Student: The surface to be covered on this phosphate ABC transporter substrate-binding protein from Alteromonadaceae includes a leucine-rich N-terminal helix and a hydrophobic patch bordered by charged residues.

The target is: MLQLTLLKTMILMGGLSFTTLAISSELVLVVHKDNPTSMLSRSQVIDLYMGKYVAFPDGSKAVPVDIENDLVIRTKFYDSLVGMSLARVNAYWSKVKFSGRARPPTQQKDEKAILAFVKQTENAIAYIHESSVTDDVKVVYRFYE

The starting 75-residue minibinder is: SDEQEDAMFDLRFAQKRGDPFDFEAFAAVFRAFFAEQGGDPAEAEEILSSLSEEGREQFFDQFYDFFFDYVEANQ

Co-folded model of the target and the binder:
């Protein structure tokens, strides 16, 4: 079968390592400045964004936010967080949402809309460029740490 | 299958969380997928047994991309 042959070929070539250059990304995760959460682990961010858990450490329900109109930022975010293409992220949510297991993050059009939403919503968490951080939000996670 | 997809997503999430790599969970998916493609189960075991501790997660990374490329192409 063609698919088995391709799989066996991949296995035979298994000693080849492909190194991709990571584009330096200064994305940060932010919450409302008055949110009691000061810091999240990588595990906590993954669990919130992929629907495995629904609360901040204080037990309050989180509202994860996705960016709708910026494929560059969204691609960087999911690649950095879970090593997944947007196609795989979309496939994951199609499967999970259909089964009723969890809901995908709430969409906002761009970084300006994200900042406005986080300012109005104490339990929101969102990703933006670090350069876009304002006094109305608080950084709780950095990908470079 | 749906179960294979779920397991592969969970393995990726655990990997990115920094959890110890669950080779037995990965091996179960690999065996099932290999057999579904018409592969000999004995050959699957030879492949799996040939992996060093360091090679196990490298193989998972390569198989992960192959697996989901296959799933996407067949949907």
């Amino acid at each position: 079968m063609l698919q088995l042959t391709l799989l066996k070929t991949m296995i035979l070539m298994g000693g080849l390592s492909f190194t991709t250059l990571a584009i330096s990304s200064e994305l940060v995760l932010v919450v409302h400045k008055d949110n009691p959460t000061s810091m999240l682990s990588r595990s906590q961010v993954i669990d919130l964004y992929m629907g495995k858990y629904v609360a901040f450490p204080d037990g309050s329900k989180a509202v994860p936010v996705d960016i709708e109109n910026d494929l560059v930022i969204r691609t960087k975010f999911y690649d950095s967080l879970v090593g997944m293409s947007l196609a795989r992220v979309n496939a994951y949510w199609s499967k999970v949402k259909f089964s009723g297991r969890a809901r995908p993050p709430t969409q906002q059009k761009d970084e300006k809309a994200i900042l406005a939403f986080v300012k109005q919503t104490e339990n929101a968490i969102a990703y933006i460029h670090e350069s876009s951080v304002t006094d109305d939000v608080k950084v709780v996670y950095r990908f470079y740490e | 299958s749906d179960e294979q997809e779920d397991a592969m997503f969970d393995l990726r999430f655990a990997q990115k969380r920094g959890d110890p790599f669950d080779f037995e969970a990965f091996a179960a998916v690999f065996r099932a997928f290999f057999a579904e493609q018409g592969g000999d189960p004995a050959e699957a075991e030879e492949i799996l047994s040939s992996l060093s501790e360091e090679g196990r997660e490298q193989f998972f990374d390569q198989f992960y991309d192959f697996f989901f490329d296959y799933v996407e192409a067949n949907q």

Tutor: Every structure and binding outcome we discuss is computed, not measured. Each design is compared with the best so far, the template. Swaps are always in the binder, and the partners they touch are in the target.

Student: Binder F68, in helix 4, rests against target R88. Is F68Y tolerated without loss of affinity?

Tutor: No, predicted affinity falls. The design has no reliable pose, so contacts cannot explain the cost of the added hydroxyl.

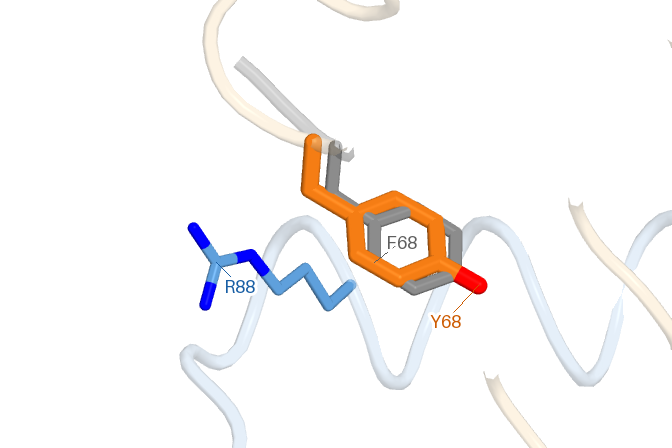
F68Y beside target R88, with the old side chain gray, the new one orange and target residues blue. In every panel, a dashed line is a polar contact in that particular model; a bond that most other predictions lack is treated as absent in the text.

Student: R17 touches target S43 and forms a salt bridge with D47, while E72 pairs with target R88. Are R17E and E72M likely to make the binder stickier?

Tutor: No, likely less sticky, and the pose is uncertain. Giving up two charge pairs may be responsible.

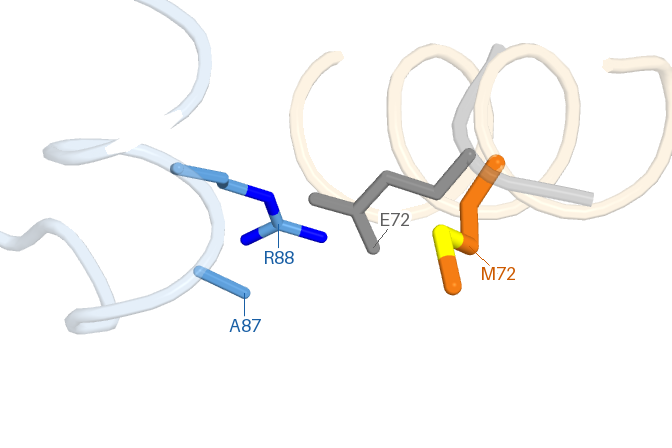
E72M laid onto the earlier pose, near target A87 and R88.

Student: Is R17K, at that same contact with S43 and D47, predicted to improve on the template?

Tutor: Yes, it is a predicted improvement and becomes the template. Lysine keeps both contacts and adds target I46, while binder Y64 gains R88. The slimmer cation may fit better here.

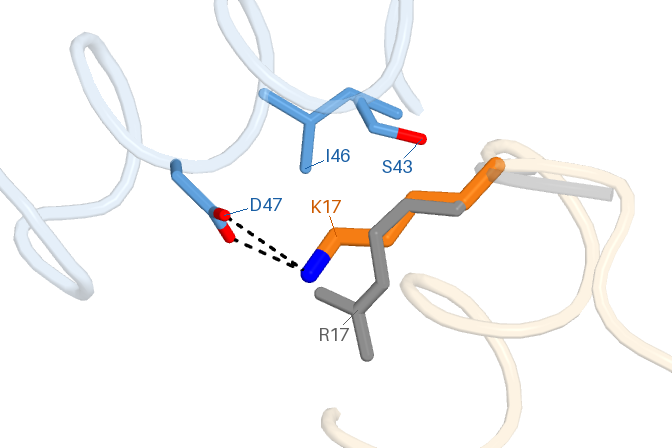
R17K with target S43, I46 and D47.

Student: K16 touches target V82, and its backbone hydrogen-bonds to R42. Suppose K16A is introduced. What happens to binding?

Tutor: It is predicted to improve, so the swap stays. Alanine keeps both contacts, suggesting that a long cation is unnecessary beside R42. Binder R12 shifts from V82 to M84, while Y64 and D65 loosen from target R88.

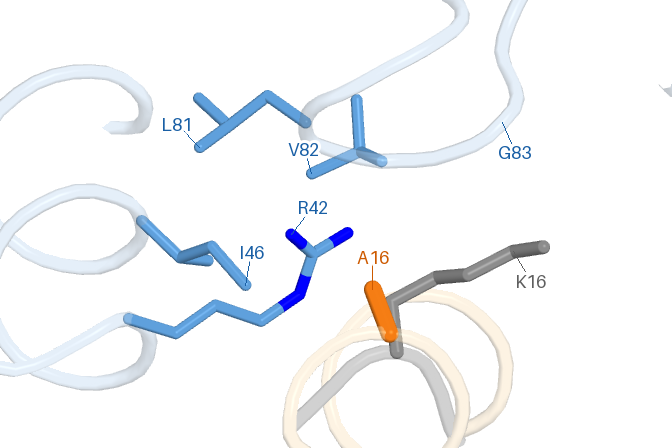
K16A with target R42, I46 and V82.

Student: K17 meets target S43, I46 and D47, loop residue G38 grazes L4, and E43 pairs with K8. With K17Y, G38W and E43W, is binding predicted to drop?

Tutor: Yes, it is predicted to drop sharply. Y17 hydrogen-bonds to D47, W38 touches L4 and L7, and W43 touches L4 and K8. The extra packing probably cannot replace the salt bridges lost at 17 and 43, and between binder D6 and target R101.

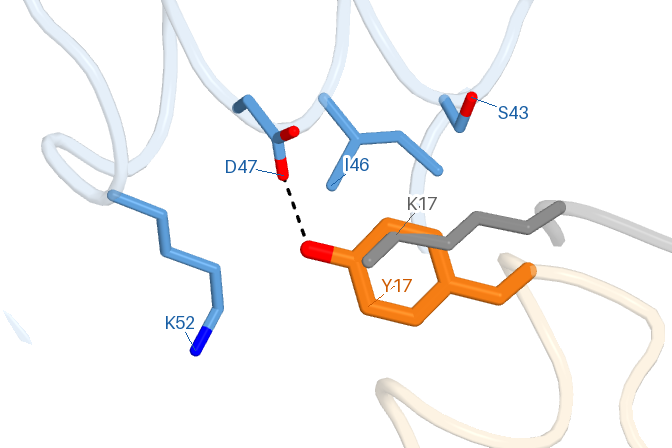
K17Y with target S43, I46, D47 and K52.

Student: F9 lies against target M84 and Y92, while Q62 skims M10 and G14 through L16. Following F9Y and Q62N, how does the binder compare?

Tutor: Predicted binding is comparable, so the template stands. Y9 adds R88, N62 remains peripheral, and binder F13 loses M84. These small changes may offset each other.

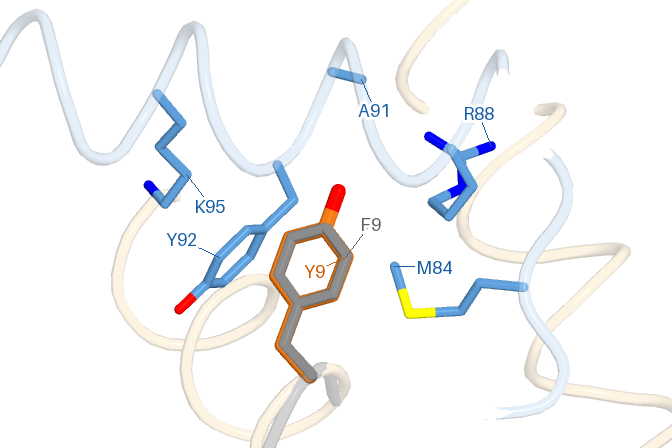
F9Y with target M84, R88 and Y92.

Student: A16 contacts target R42 and V82, Q37 touches L4, and Y70 touches Q3. Are A16R, Q37N and Y70F tolerated?

Tutor: No, much predicted affinity is lost. Those contacts persist, and R16 adds hydrogen bonds to the backbone of D79 and S80, but its charge sits close to R42. Repulsion is plausible, though the other swaps may contribute.

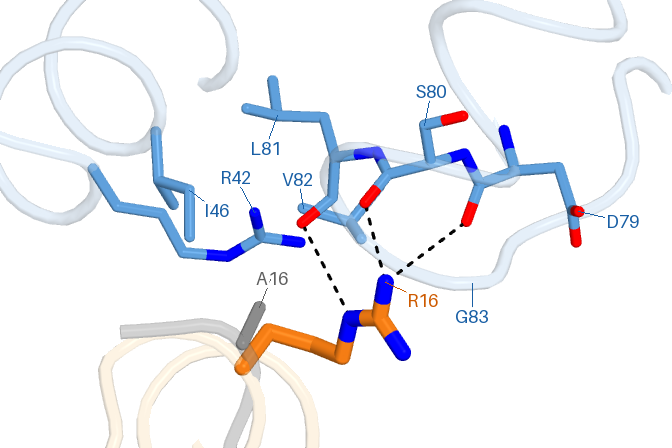
A16R with target R42, D79, S80 and V82.

Student: K17 and E43 pair with target D47 and K8, while Q58 has no steady partner. Are K17N, E43Y and Q58Y likely to make it stickier?

Tutor: No, it is predicted to be far less sticky. N17 hydrogen-bonds to the S43 backbone, Y43 leans on K8, and Y58 reaches L16 and S17. Again, new contacts seem a poor trade for two salt bridges.

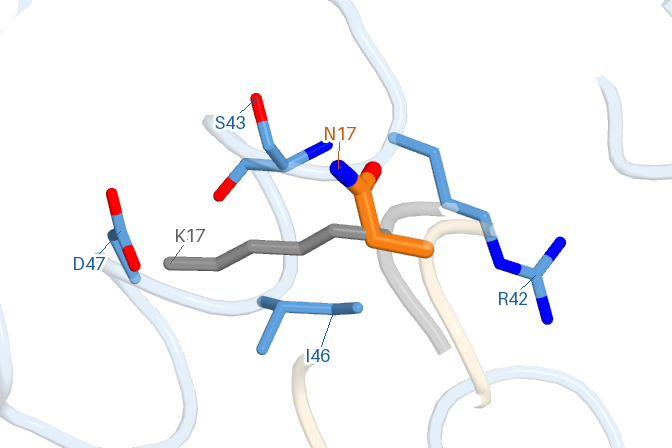
K17N with target R42, S43, I46 and D47.

Student: In helix 4, Y64 only brushes target M84 and R88, while F66 sits against L6 and L7. Do Y64F and F66I improve on the template?

Tutor: Yes, predicted binding improves, and both carry forward. F64 settles onto M84 and R88, I66 adds M10, and binder F33 and Q37 gain Q3. Dropping a hydroxyl and trimming a bulky side chain may let the helix sit more snugly, but neither swap is isolated.

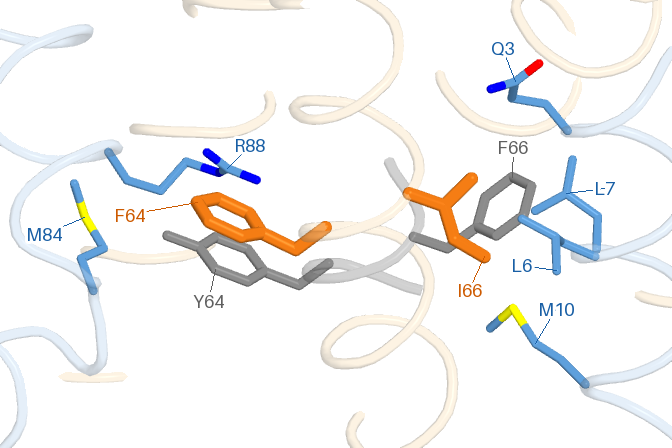
F66I and Y64F with target L6, L7, M10, M84 and R88.

Student: Suppose F9Y is introduced alone, where phenylalanine touches target M84 and Y92. What happens?

Tutor: Little change in binding is expected, and the template stands. Tyrosine keeps both partners, and binder E5 gains a salt bridge with K95. The ring probably does the work either way.

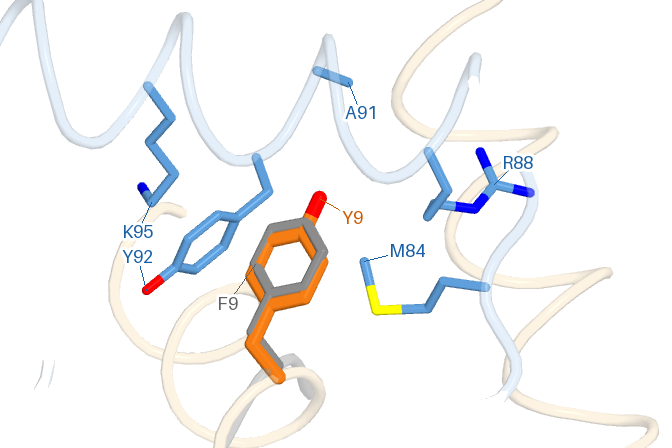
F9Y with target M84, Y92 and K95.

Student: F13 nestles among target M50, K52, V82 and Y92. Assume F13H is introduced. Does binding drop?

Tutor: Yes, a steep drop is predicted. Histidine keeps those neighbours and even hydrogen-bonds to K52. This largely hydrophobic pocket probably suits phenylalanine because burying a smaller, polar ring costs favorable interactions with water.

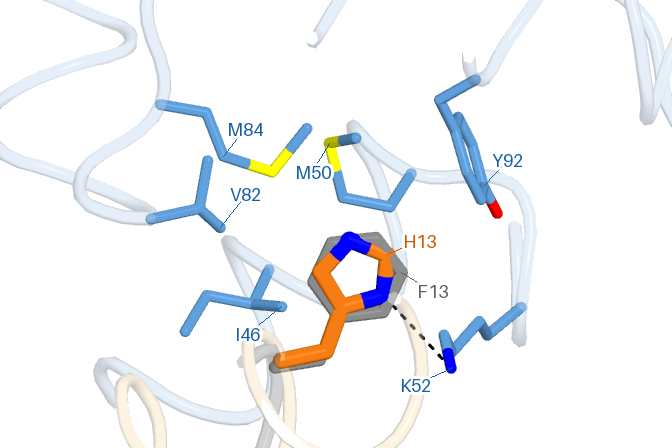
F13H with target M50, K52, V82 and Y92.

Student: A16 contacts target R42 and V82, Q37 touches Q3 and L4, and D65 grazes R88. How does a design with A16D, Q37K and D65W compare?

Tutor: It is predicted to bind far worse. Aspartate beside hydrophobic V82 could be costly, but with three swaps and no dependable pose, the cause stays open.

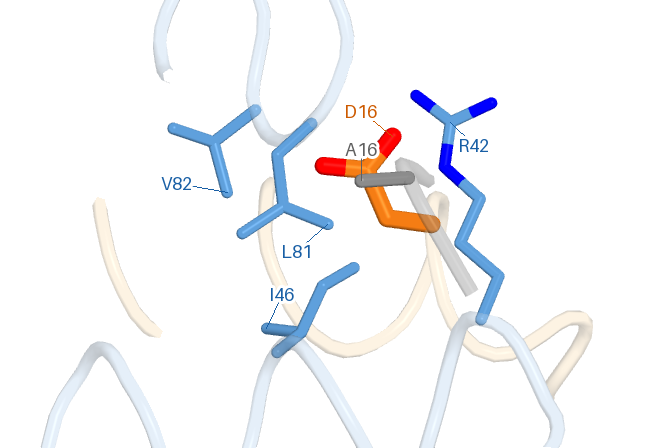
A16D with target R42, I46, L81 and V82.

Student: D2 holds target K95 through a salt bridge and a backbone hydrogen bond, F9 touches M84 and Y92, and F68 touches R88. Are D2S, F9Y and F68M tolerated?

Tutor: Yes, with predicted affinity about unchanged, so the template remains. S2 hydrogen-bonds to K95, perhaps compensating for the salt bridge, while Y9 and M68 keep the old partners.

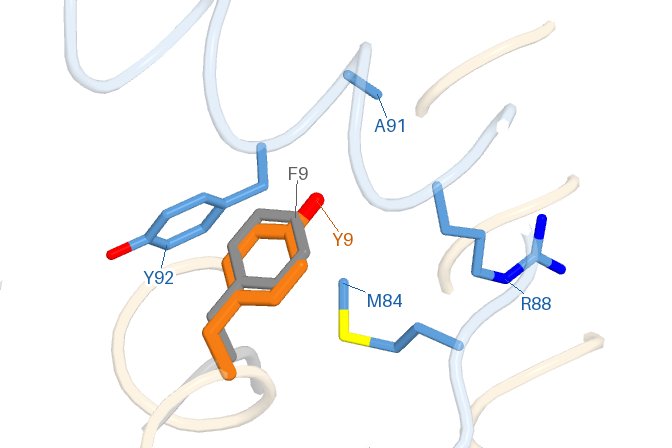
F9Y with target M84, R88, A91 and Y92.

Student: E5 lies against target K95, and F68 against R88. Are E5I and F68M likely to make the binder stickier?

Tutor: No, likely less sticky. Both contacts survive, but binder D2 loses its backbone hydrogen bond to K95, and F64 loses M84. Removing an acid near K95 may matter.

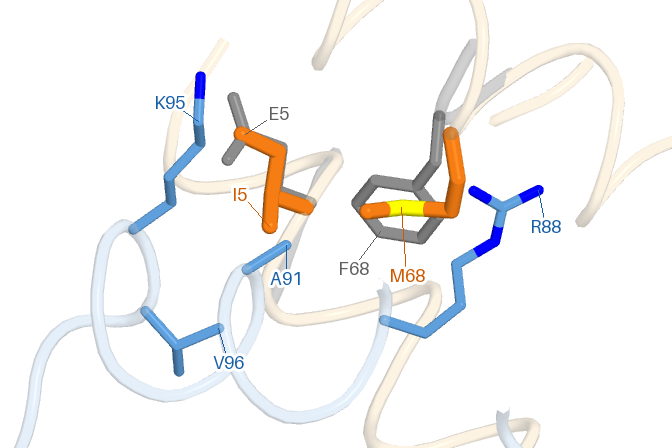
E5I and F68M with target R88, A91, K95 and V96.

Student: Is F68M alone, at that R88 contact, an improvement?

Tutor: No, predicted binding is roughly equal, and the swap is not kept. Methionine also lies along R88, so an aromatic ring seems unnecessary.

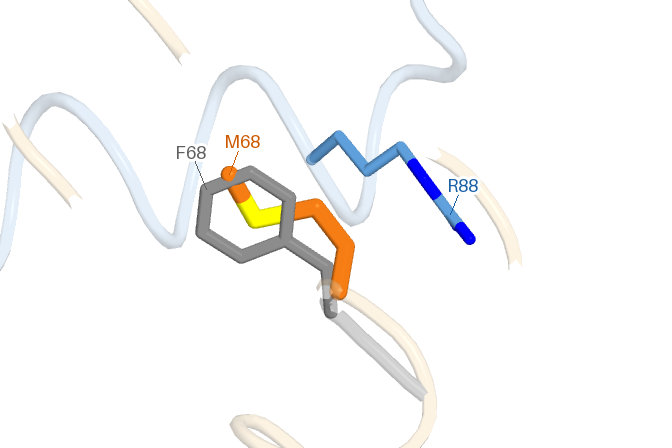
F68M with target R88.

Student: Suppose F9Y and F68M are combined, changing the rings that touch target M84, Y92 and R88. What happens?

Tutor: Predicted binding hardly moves, and the template stays. The packing persists, while at target K95, binder E5 gains a salt bridge and D2 loses its backbone hydrogen bond, possibly an even trade.

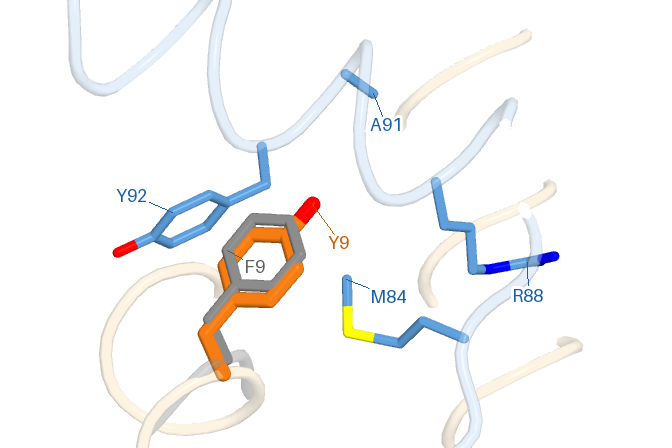
F9Y near target M84, R88, A91 and Y92.

Student: Assume E5I is introduced alone, where glutamate touches target K95. Does binding drop?

Tutor: Yes, it is predicted to drop. Isoleucine still touches K95, but packing is lost between binder F33 and target Q3, and between binder E43 and target K8. Glutamate's charge probably helps even without a steady salt bridge, which would also explain the result with E5I and F68M together.

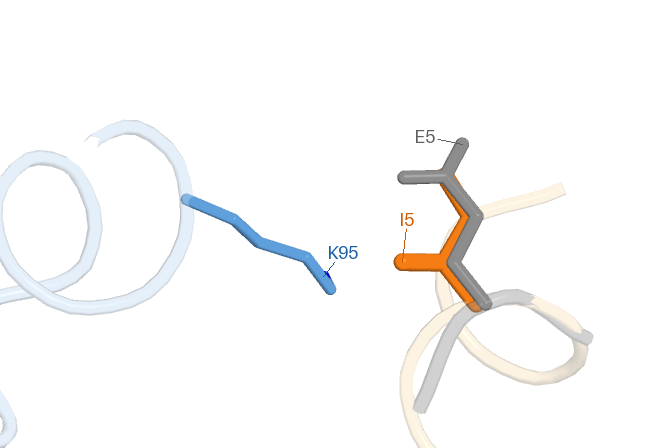
E5I with target K95.

Student: E5 touches target K95, K17 meets S43, I46 and D47, and A35 has no lasting contact. Following E5V, K17R and A35L, how does the binder compare?

Tutor: It is predicted to bind far worse. The contacts are essentially unchanged and do not explain it. Earlier preferences for glutamate at 5 and lysine at 17 fit the result, though A35L may contribute.

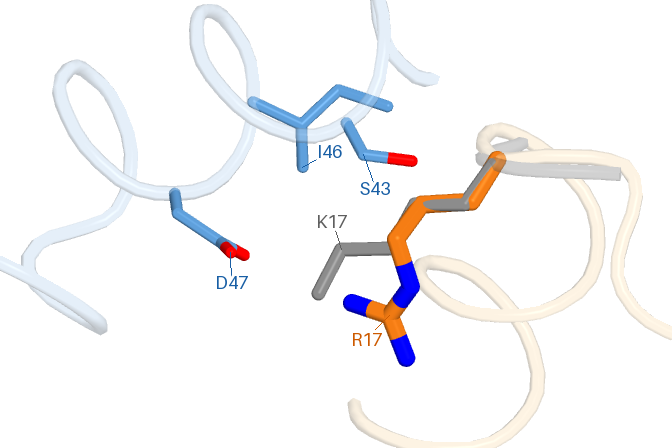
K17R with target S43, I46 and D47.

Student: D2 holds target K95, F9 touches M84 and Y92, and F59 rests on M10. Are D2S, F9Y and F59Y tolerated?

Tutor: Yes, and predicted affinity even improves, so all three are kept. S2 hydrogen-bonds to K95 through backbone and side chain, Y9 keeps its partners, and Y59 retains M10 while hydrogen-bonding to the L7 backbone. That bond is a plausible reason, since the other two swaps are neutral alongside F68M, but F59Y is never tested alone.

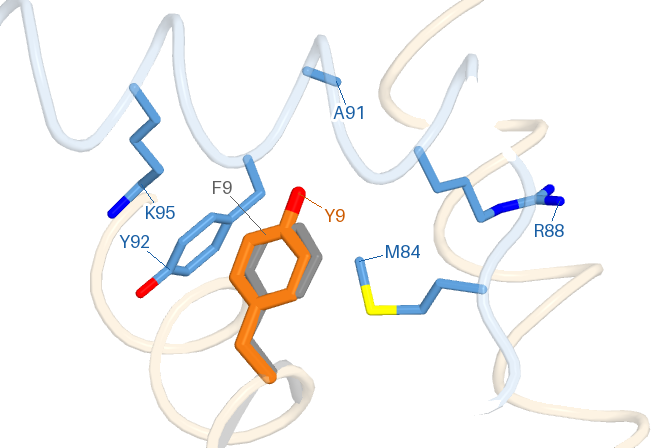
F9Y with target M84, R88, Y92 and K95.

Student: Which design is best overall?

Tutor: That one, with far better predicted binding than the start and a confidently modelled interface. It carries D2S, F9Y, K16A, R17K, F59Y, Y64F and F66I.

Its sequence is: SSEQEDAMYDLRFAQAKGDPFDFEAFAAVFRAFFAEQGGDPAEAEEILSSLSEEGREQYFDQFFDIFFDYVEANQ

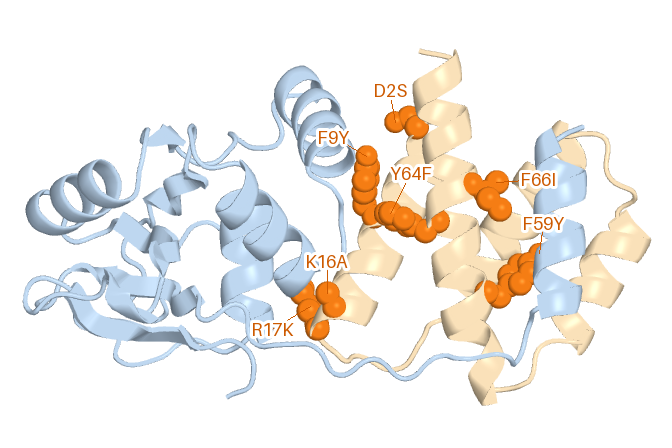
The final complex, with the target pale blue, the binder pale orange and side chains that differ from the start as orange spheres.

Student: What does this target want from a binder?

Tutor: The predictions favor hydrophobic packing bordered by complementary charges. In binder helix 1, that means phenylalanine at 13 among target M50, V82 and Y92, phenylalanine or tyrosine at 9, alanine at 16, and lysine at 17 facing D47. Glutamate is favored at 5 near target K95, and the best design retains acids at 6, 10, 43, 65 and 69 opposite target lysines and arginines.

Against the target's N-terminal helix, it uses phenylalanines at 30, 33, 34 and 63, with tyrosine at 59 and isoleucine at 66. Beside target R88, it has phenylalanine at 64, and either phenylalanine or methionine serves at 68. Support for the choices at 59, 64 and 66 comes only from combined swaps.

The predictions argue against histidine at 13, isoleucine at 5 and tyrosine at 68. Less directly, they discourage charged side chains at 16 and trading the salt bridges at 17 and 43 for extra bulk.